The target is a bacterial 3-dehydroquinate dehydratase, and the starting design is a minibinder of 66 residues. Nothing here has been tested at the bench: every structure and every effect on binding is a model's prediction.

Target sequence: MQETTRPRTEEAESAESIVAEVQRIVQTDPRPESVAESELKVLLVNGPNLNLLGTRQPDIYGSTTLRDIEEKVTKRARELEVDVRCFQSNHEGAIVDFLQKEGPTASGIIINPGALTHYSYTLRDALEAIDKPTIEVHITNIHARELFRRRTITGDAADAVIAGLGWHGYLIALEALFAIPITRRRKQ

Starting design: MKIKITGEIEDGKMIGYLYIYDSDNDDDDFDDDDIYAIAREKKEGDPEEVAEEFADIVIRMAKELQ

Backbone model:
Amino acid sequence: MQETTRPRTEEAESAESIVAEVQRIVQTDPRPESVAESELKVLLVNGPNLNLLGTRQPDIYGSTTLRDIEEKVTKRARELEVDVRCFQSNHEGAIVDFLQKEGPTASGIIINPGALTHYSYTLRDALEAIDKPTIEVHITNIHARELFRRRTITGDAADAVIAGLGWHGYLIALEALFAIPITRRRKQ
Amino acid sequence: MKIKITGEIEDGKMIGYLYIYDSDNDDDDFDDDDIYAIAREKKEGDPEEVAEEFADIVIRMAKELQ
């Protein structure tokens, strides 16, 4: 494919117009399987130590707290008529239990696994088994620190990985998550 | 297909990169994003505007695959 066919190096319409069109599509629903109003549920999952955002190492992670992020995501989700269920734990097993319990009925998952991303096959397998649209987010650019393919074990289960964009990565994930089901339909 | 968005925020400005990979690439073998991505975009500017542009790109790409 020619990247030059980027038919949208310029937007045909403003970014706000496109966001509004997506919102209308979700509400007016020409989709094959009907989705009841407010039945879109997104899990916002944060792993170990993310409860300390905003209070430790603000020079690296910024001063925005996890609560601030949850509020920003929930506020935006309300504009999109999406329910957000937030969960944070320092315990790998609790995150897995939460995902197993809530994942089957979720429309999508936004997860910042913290350090678990580097080694947790347990979390990766849980995400794969649920098989829902999944976007992994990191506050800092974990890929820039090391060049040995910056191992994101849990990232293997995600449809997208967003890193280094601070709390904005969570909002990008929320917006993009609803595009994922379209691309997953043709999974090899 | 897998999407990777990376970047930095410095002095209130965001520089971000969006990469799209063929899902046939085996398993987390991102030797070099510039070599193995089938599509890439760079955006810079106000963080909220950049974030909206990336979200829009993902949404548009998904629609075009239909």
């Amino acid at each position: 494919m020619q990247e030059t066919t980027r038919p949208r190096t310029e937007e045909a319409e403003s970014a706000e117009s496109i966001v509004a069109e997506v919102q209308r599509i979700v509400q007016t629903d020409p989709r094959p399987e009907s989705v009841a109003e407010s039945e879109l549920k997104v899990l916002l999952v944060n792993g170990p130590n993310l409860n300390l955002l905003g209070t430790r190492q603000p020079d690296i992670y910024g001063s925005t707290t996890l609560r601030d992020i949850e509020e920003k995501v929930t506020k935006r989700a309300r504009e999109l008529e999406v329910d957000v269920r937030c969960f944070q734990s320092n315990h790998e097993g609790a995150i897995v239990d939460f995902l197993q319990k809530e994942g089957p009925t979720a429309s999508g998952i936004i997860i910042n696994p913290g350090a678990l991303t580097h080694y947790s096959y347990t979390l990766r397998d849980a995400l794969e088994a649920i098989d829902k649209p999944t976007i992994e987010v990191h506050i800092t650019n974990i890929h820039a620190r090391e060049l040995f393919r910056r191992r994101t074990i849990t990232g293997d289960a995600a449809d997208a990985v967003i890193a280094g964009l601070g709390w904005h990565g969570y909002l990008i994930a929320l917006e993009a998550l609803f595009a994922i089901p379209i691309t997953r339909r043709r999974k090899q | 297909m897998k999407i990777k968005i990376t970047g930095e925020i410095e002095d209130g400005k965001m520089i971000g990169y969006l990469y799209i990979y063929d899902s046939d690439n085996d398993d987390d073998d991102f030797d070099d994003d510039d070599i193995y991505a089938i599509a890439r975009e760079k955006k810079e500017g106000d963080p909220e505007e950049v974030a909206e542009e990336f979200a829009d790109i993902v949404i548009r790409m998904a629609k075009e695959l239909q």

The binder lays its first strand alongside a target strand, with I3, I5 and G7 making backbone hydrogen bonds to the target's D159, V161 and A163. Its helix rests against a target helix, with binder P47, A51, A55, V58 and A62 meeting H168, I172, E175, A176 and A179, respectively. From an acidic loop, binder D31 forms a salt bridge with target R149.

Each round is compared with the reference, the best design so far, which is initially the starting design.

## Round 1: G7M and D28I

Can the G7M, D28I variant out-bind the reference? No, it is predicted to fall far short.

Binder G7 hydrogen-bonds to target A163 through its backbone, while D28 in the loop only grazes target R151. The variant cannot be placed reliably, so its contacts are unknown. Methionine may crowd a strand pairing where glycine fits, but the replacements are not tested separately.

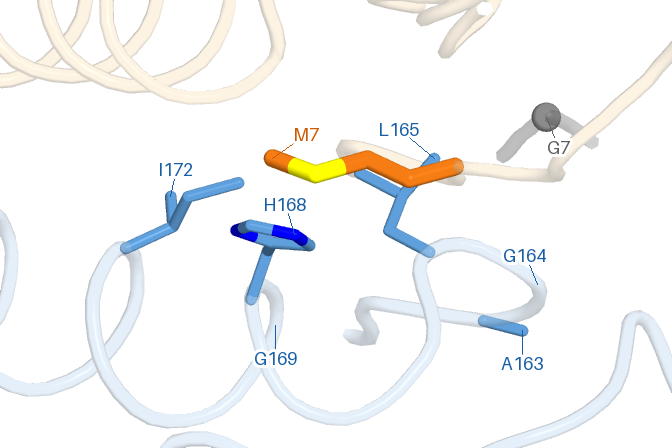
G7M is overlaid on the earlier pose near target A163, G164 and L165, with the old side chain gray, the new one orange and target residues blue. Throughout, dashed lines are the polar contacts of just the one model drawn; the description keeps to bonds found in a majority of the models.

## Round 2: D28N and D29P

Does binding rise after D28N and D29P? Yes, the predicted rise is large, and this variant becomes the reference.

Binder N28 now lies against target D156, while position 29 has no lasting contact before or after. The binder repositions, bringing its F30 against target G155, A160 and V161, although its Q66 loses a hydrogen bond to target R185. Shedding negative charge may ease the approach to D156, and proline may stiffen the loop. The credit belongs to the pair.

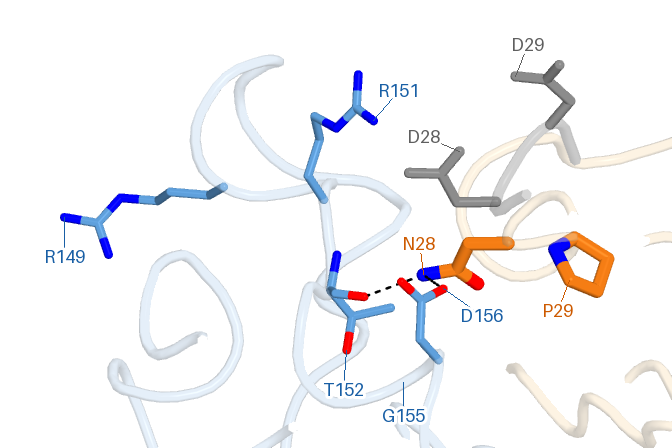
D28N and D29P are shown with target R149, R151, T152, G155 and D156.

## Round 3: N28D, P47E, E52K and L65E

Suppose someone swapped in N28D, P47E, E52K and L65E. Would that be an upgrade for binding? No, the model predicts a large downgrade.

Binder D28 leaves target D156, and F30 trades its nonpolar patch for target R149. In the binder's helix, E47 merely brushes target H168, where proline sat snugly. E65 keeps a backbone hydrogen bond to target R186 but loses leucine's packing against that residue and T183. E52K removes a like-charge encounter with target E11, yet any benefit seems outweighed.

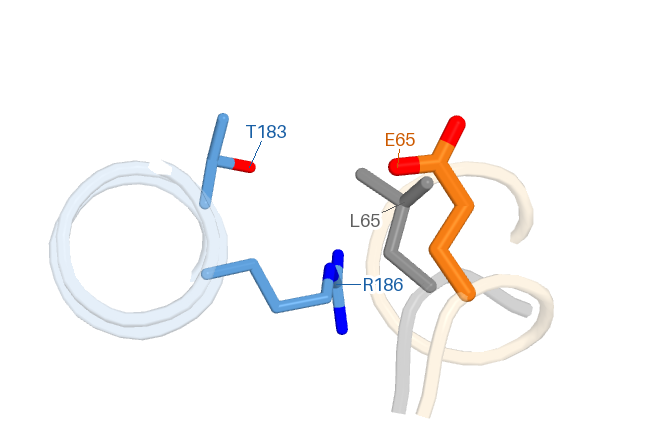
L65E is shown beside target T183 and R186.

## Round 4: I59M

Can the I59M variant bind more tightly than the reference? No, it ties in the prediction, so the reference stays.

In the binder's helix, I59 lightly touches several target residues, including I18 and E175. The longer, flexible methionine settles against E175. As the binder moves, its E8 gains a hydrogen bond to target N141, but its I9 loses contact with target L165. Such exchanges may cancel out.

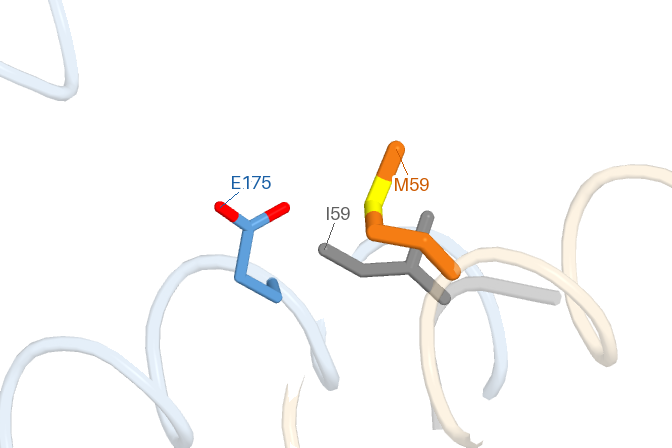
I59M is shown near target E175, with the old binder overlaid on the new pose.

## Round 5: A62T

Does binding strengthen after A62T? No, computed binding stays about flat, and the replacement is dropped.

Binder A62 sits against target A179 and I182, whereas threonine keeps only A179. Elsewhere, binder D31 gains a hydrogen bond to target T152 and binder K4 leaves target H143. This helix position apparently tolerates a slightly larger, more polar side chain.

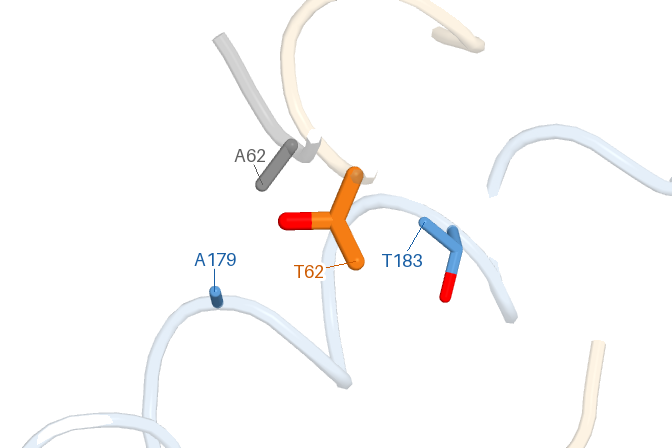
A62T is shown near target A179 and T183, with the old binder overlaid on the new pose.

## Round 6: I3V and E48L

Would swapping in I3V and E48L be an upgrade? No, it is a predicted downgrade.

Binder V3 preserves isoleucine's backbone bonds and its contact with target A160. In the helix, position 48 goes from skimming target W167 and H168 to skimming L171. Binder L65 loses its packing against target R186 as the binder shifts, but the contacts offer no clear explanation.

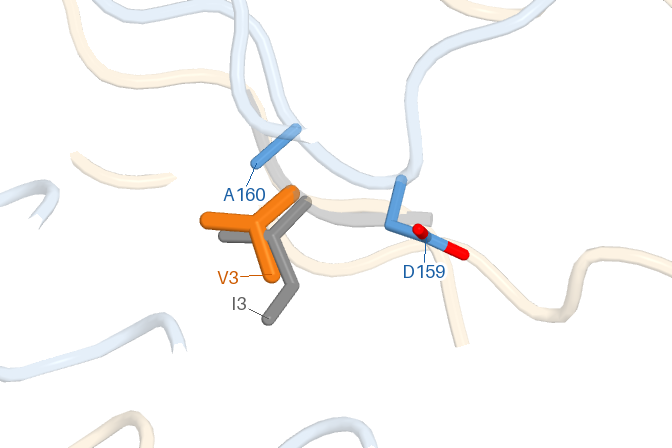
I3V is shown beside target D159 and A160.

## Round 7: F30K

Can the F30K variant outdo the reference? No, its modelled binding falls short.

The ring of binder F30 covers target G155, A160 and V161. Lysine abandons this patch and only brushes target R150. A charged side chain probably suits that small nonpolar surface poorly, especially with arginines nearby.

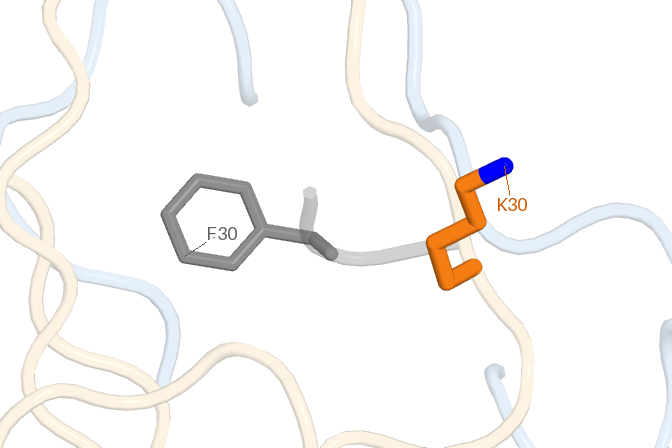
F30K is shown with the old binder overlaid on the new pose and no target residue close enough to draw.

## Round 8: D46E

Does binding rise after D46E? Yes, it is predicted to rise, and E46 joins the reference.

Position 46 lies in the loop just before the binder's helix, and neither acid makes steady contact with the target. Binder D31 gains a hydrogen bond to target T152, but that bond also appears in the tie of round 5. The effect may be indirect, and the contacts leave it unexplained.

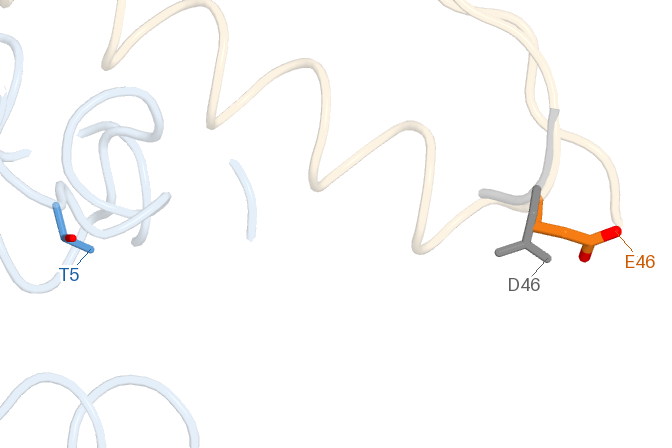
D46E is shown with target T5.

## Round 9: I9V, A55V, V58I and I59F

Suppose I9V, A55V, V58I and I59F go in together. Is that an upgrade? Yes, a predicted upgrade, and all four are carried forward.

Binder V9 retains contact with target L165, and V55 with target E175, while I58 meets target A176 more loosely than valine does. Position 59 moves from target E13, S14, A15 and I18 to a nonpolar cluster of I18, F178, A179 and I182. Binder M1 also reaches target A179. An aromatic ring suits such a cluster, but this round cannot credit any single replacement.

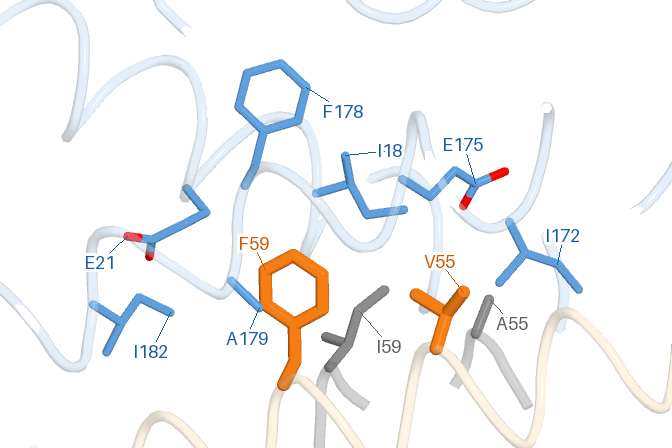
I59F and A55V are shown with target I18, E175, F178, A179 and I182.

## Round 10: I3L, E8L, D31R and P47E

Can a variant with I3L, E8L, D31R and P47E out-bind the reference? No, it falls far short in the model.

No trustworthy placement emerges. In the reference, binder I3 and E8 pair with the target's backbone, P47 meets target H168, and D31 forms a salt bridge with target R151 and hydrogen bonds with T152. Arginine at 31 would replace attraction with repulsion, one plausible cause among several.

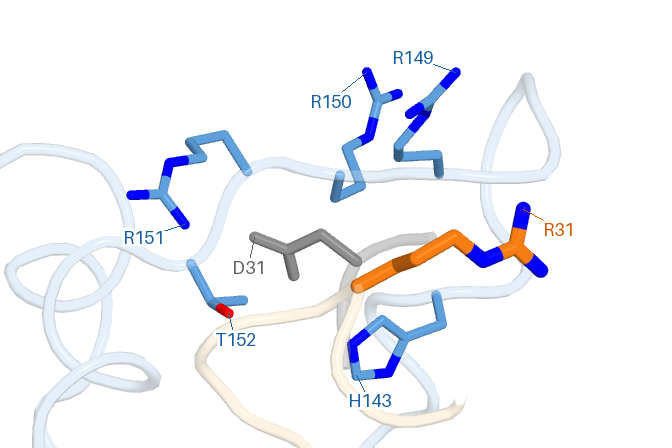
D31R is overlaid on the earlier pose near target R149, R150, R151 and T152.

## Round 11: K2E and F30Y

Does binding improve after K2E and F30Y? No, predicted binding falls sharply.

On the binder's first strand, position 2 exchanges contacts with target A158 and D159 for a salt bridge to R151. Binder Y30 holds no steady contact, losing both the nonpolar patch and a backbone hydrogen bond to target H143. Tyrosine's hydroxyl may be hard to bury there, though K2E could also drive the rearrangement.

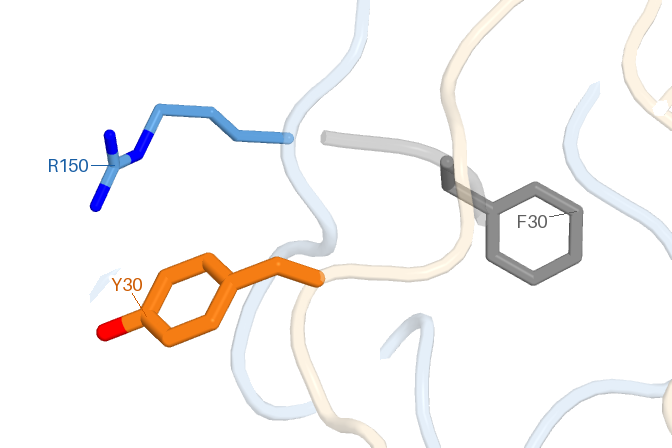
F30Y is shown near target R150, with the old binder overlaid on the new pose.

## Round 12: V9T and F30D

Would V9T with F30D be an upgrade for binding? No, the prediction is a downgrade.

Binder T9 loses valine's contact with target L165. Binder D30 leaves the patch and only grazes target R149 and R150, while neighboring D31 loses some of its hold on target R151 and T152. Both replacements put polar groups where nonpolar ones sat, which probably costs packing.

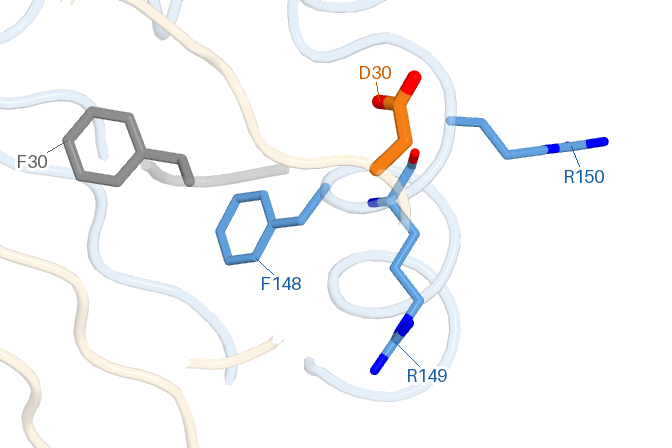
F30D is shown near target F148, R149 and R150, with the old binder overlaid on the new pose.

## Round 13: F59I

Can the F59I variant beat the reference? No, the two are predicted to tie, and F59 stays.

Isoleucine keeps target I18 but trades F178, A179 and I182 for E13 and S14. Binder D56 and R60 gain hydrogen bonds to the target's backbone at E13 and E11, which may compensate. The tie suggests that the gain in round 9 does not depend on phenylalanine.

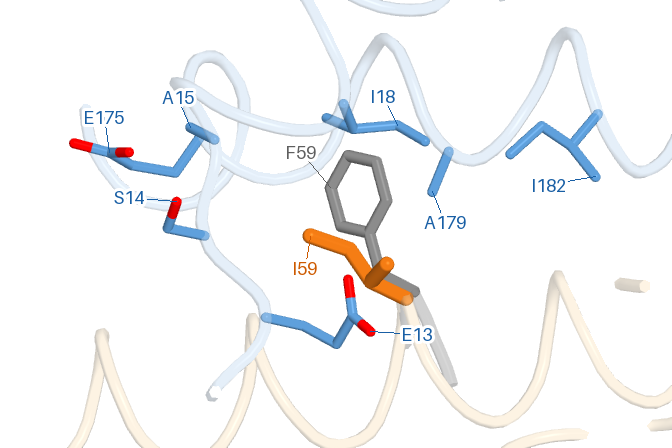
F59I is shown with target E13, S14, I18, A179 and I182.

## Round 14: T6V

Does binding rise after T6V? No, it stays roughly level in the model, so the reference keeps T6.

Both side chains on this binder strand only skim target N141, A163 and L165, with valine brushing F148 instead of H143. Their similar shapes and light contact may explain why losing the hydroxyl matters little.

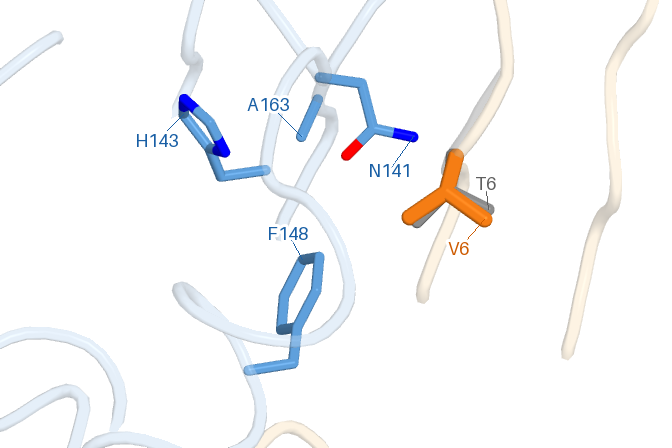
T6V is shown with target N141, H143, F148 and A163.

## Round 15: P47K

Suppose someone introduced P47K. Would binding benefit? No, a large downgrade is predicted.

Lysine still lies against target H168, but binder V9 loses target L165 and binder M1 loses target A179, while some contacts form elsewhere. The contacts alone do not explain so large a drop. Proline may help shape the start of the binder's helix, an idea consistent with the losses in both rounds containing P47E.

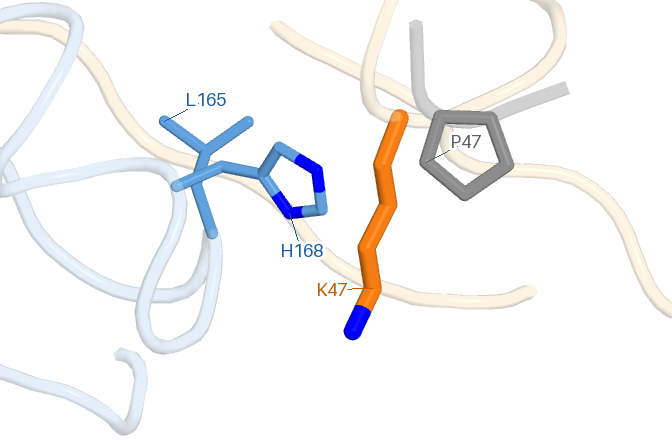
P47K is shown beside target L165 and H168.

## Round 16: I5F, I58F, A62I and Q66W

Can the I5F, I58F, A62I, Q66W variant out-bind the reference? No, it is predicted to fall far short.

In the reference, binder I5 rests against target I162, while I58, A62 and Q66 follow the target helix from A176 to R186. The variant has no dependable pose. Every replacement adds bulk, so crowding is plausible, but none can be singled out.

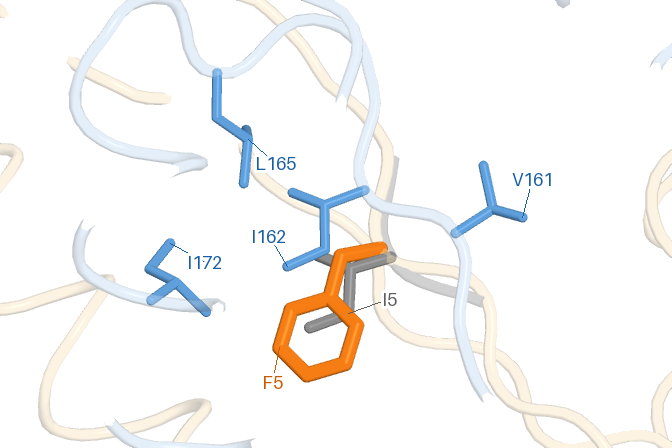
I5F is shown with target V161, I162, L165 and I172.

## What this target wants

The best design comes from round 9 and carries I9V, D28N, D29P, D46E, A55V, V58I and I59F. Its interface is modelled with confidence, and its predicted binding is far better than that of the start.

Final design: MKIKITGEVEDGKMIGYLYIYDSDNDDNPFDDDDIYAIAREKKEGEPEEVAEEFVDIIFRMAKELQ

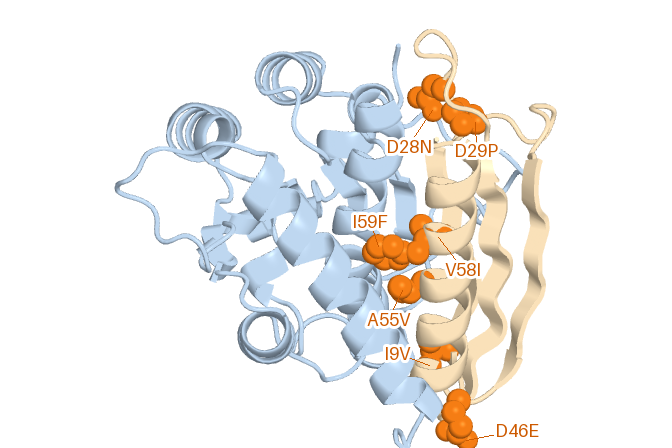
The final complex shows the target in pale blue, the binder in pale orange and side chains changed from the start as orange spheres.

The predictions favor a binder strand paired with target D159 through G164. The best design uses isoleucine at binder positions 3 and 5, glycine at 7 and a nonpolar residue at 9 against target L165. Variants that include extra bulk at 5 or 7 fare badly, though always alongside other replacements.

In the binder's loop, the predictions favor N28 and P29 together, phenylalanine at 30 over target G155, A160 and V161, and an acid at 31 facing target R151. Every variant that replaces F30 binds worse in the model, even the one with tyrosine.

Along the binder's helix, they favor proline at 47, preceded by glutamate, and mostly nonpolar side chains at 51, 55, 58, 59, 62 and 65. Position 59 accepts several hydrophobic shapes, and 62 tolerates threonine. The changes to avoid, on these predictions, are charge at 30 or 47 and enlarging several interface side chains at once.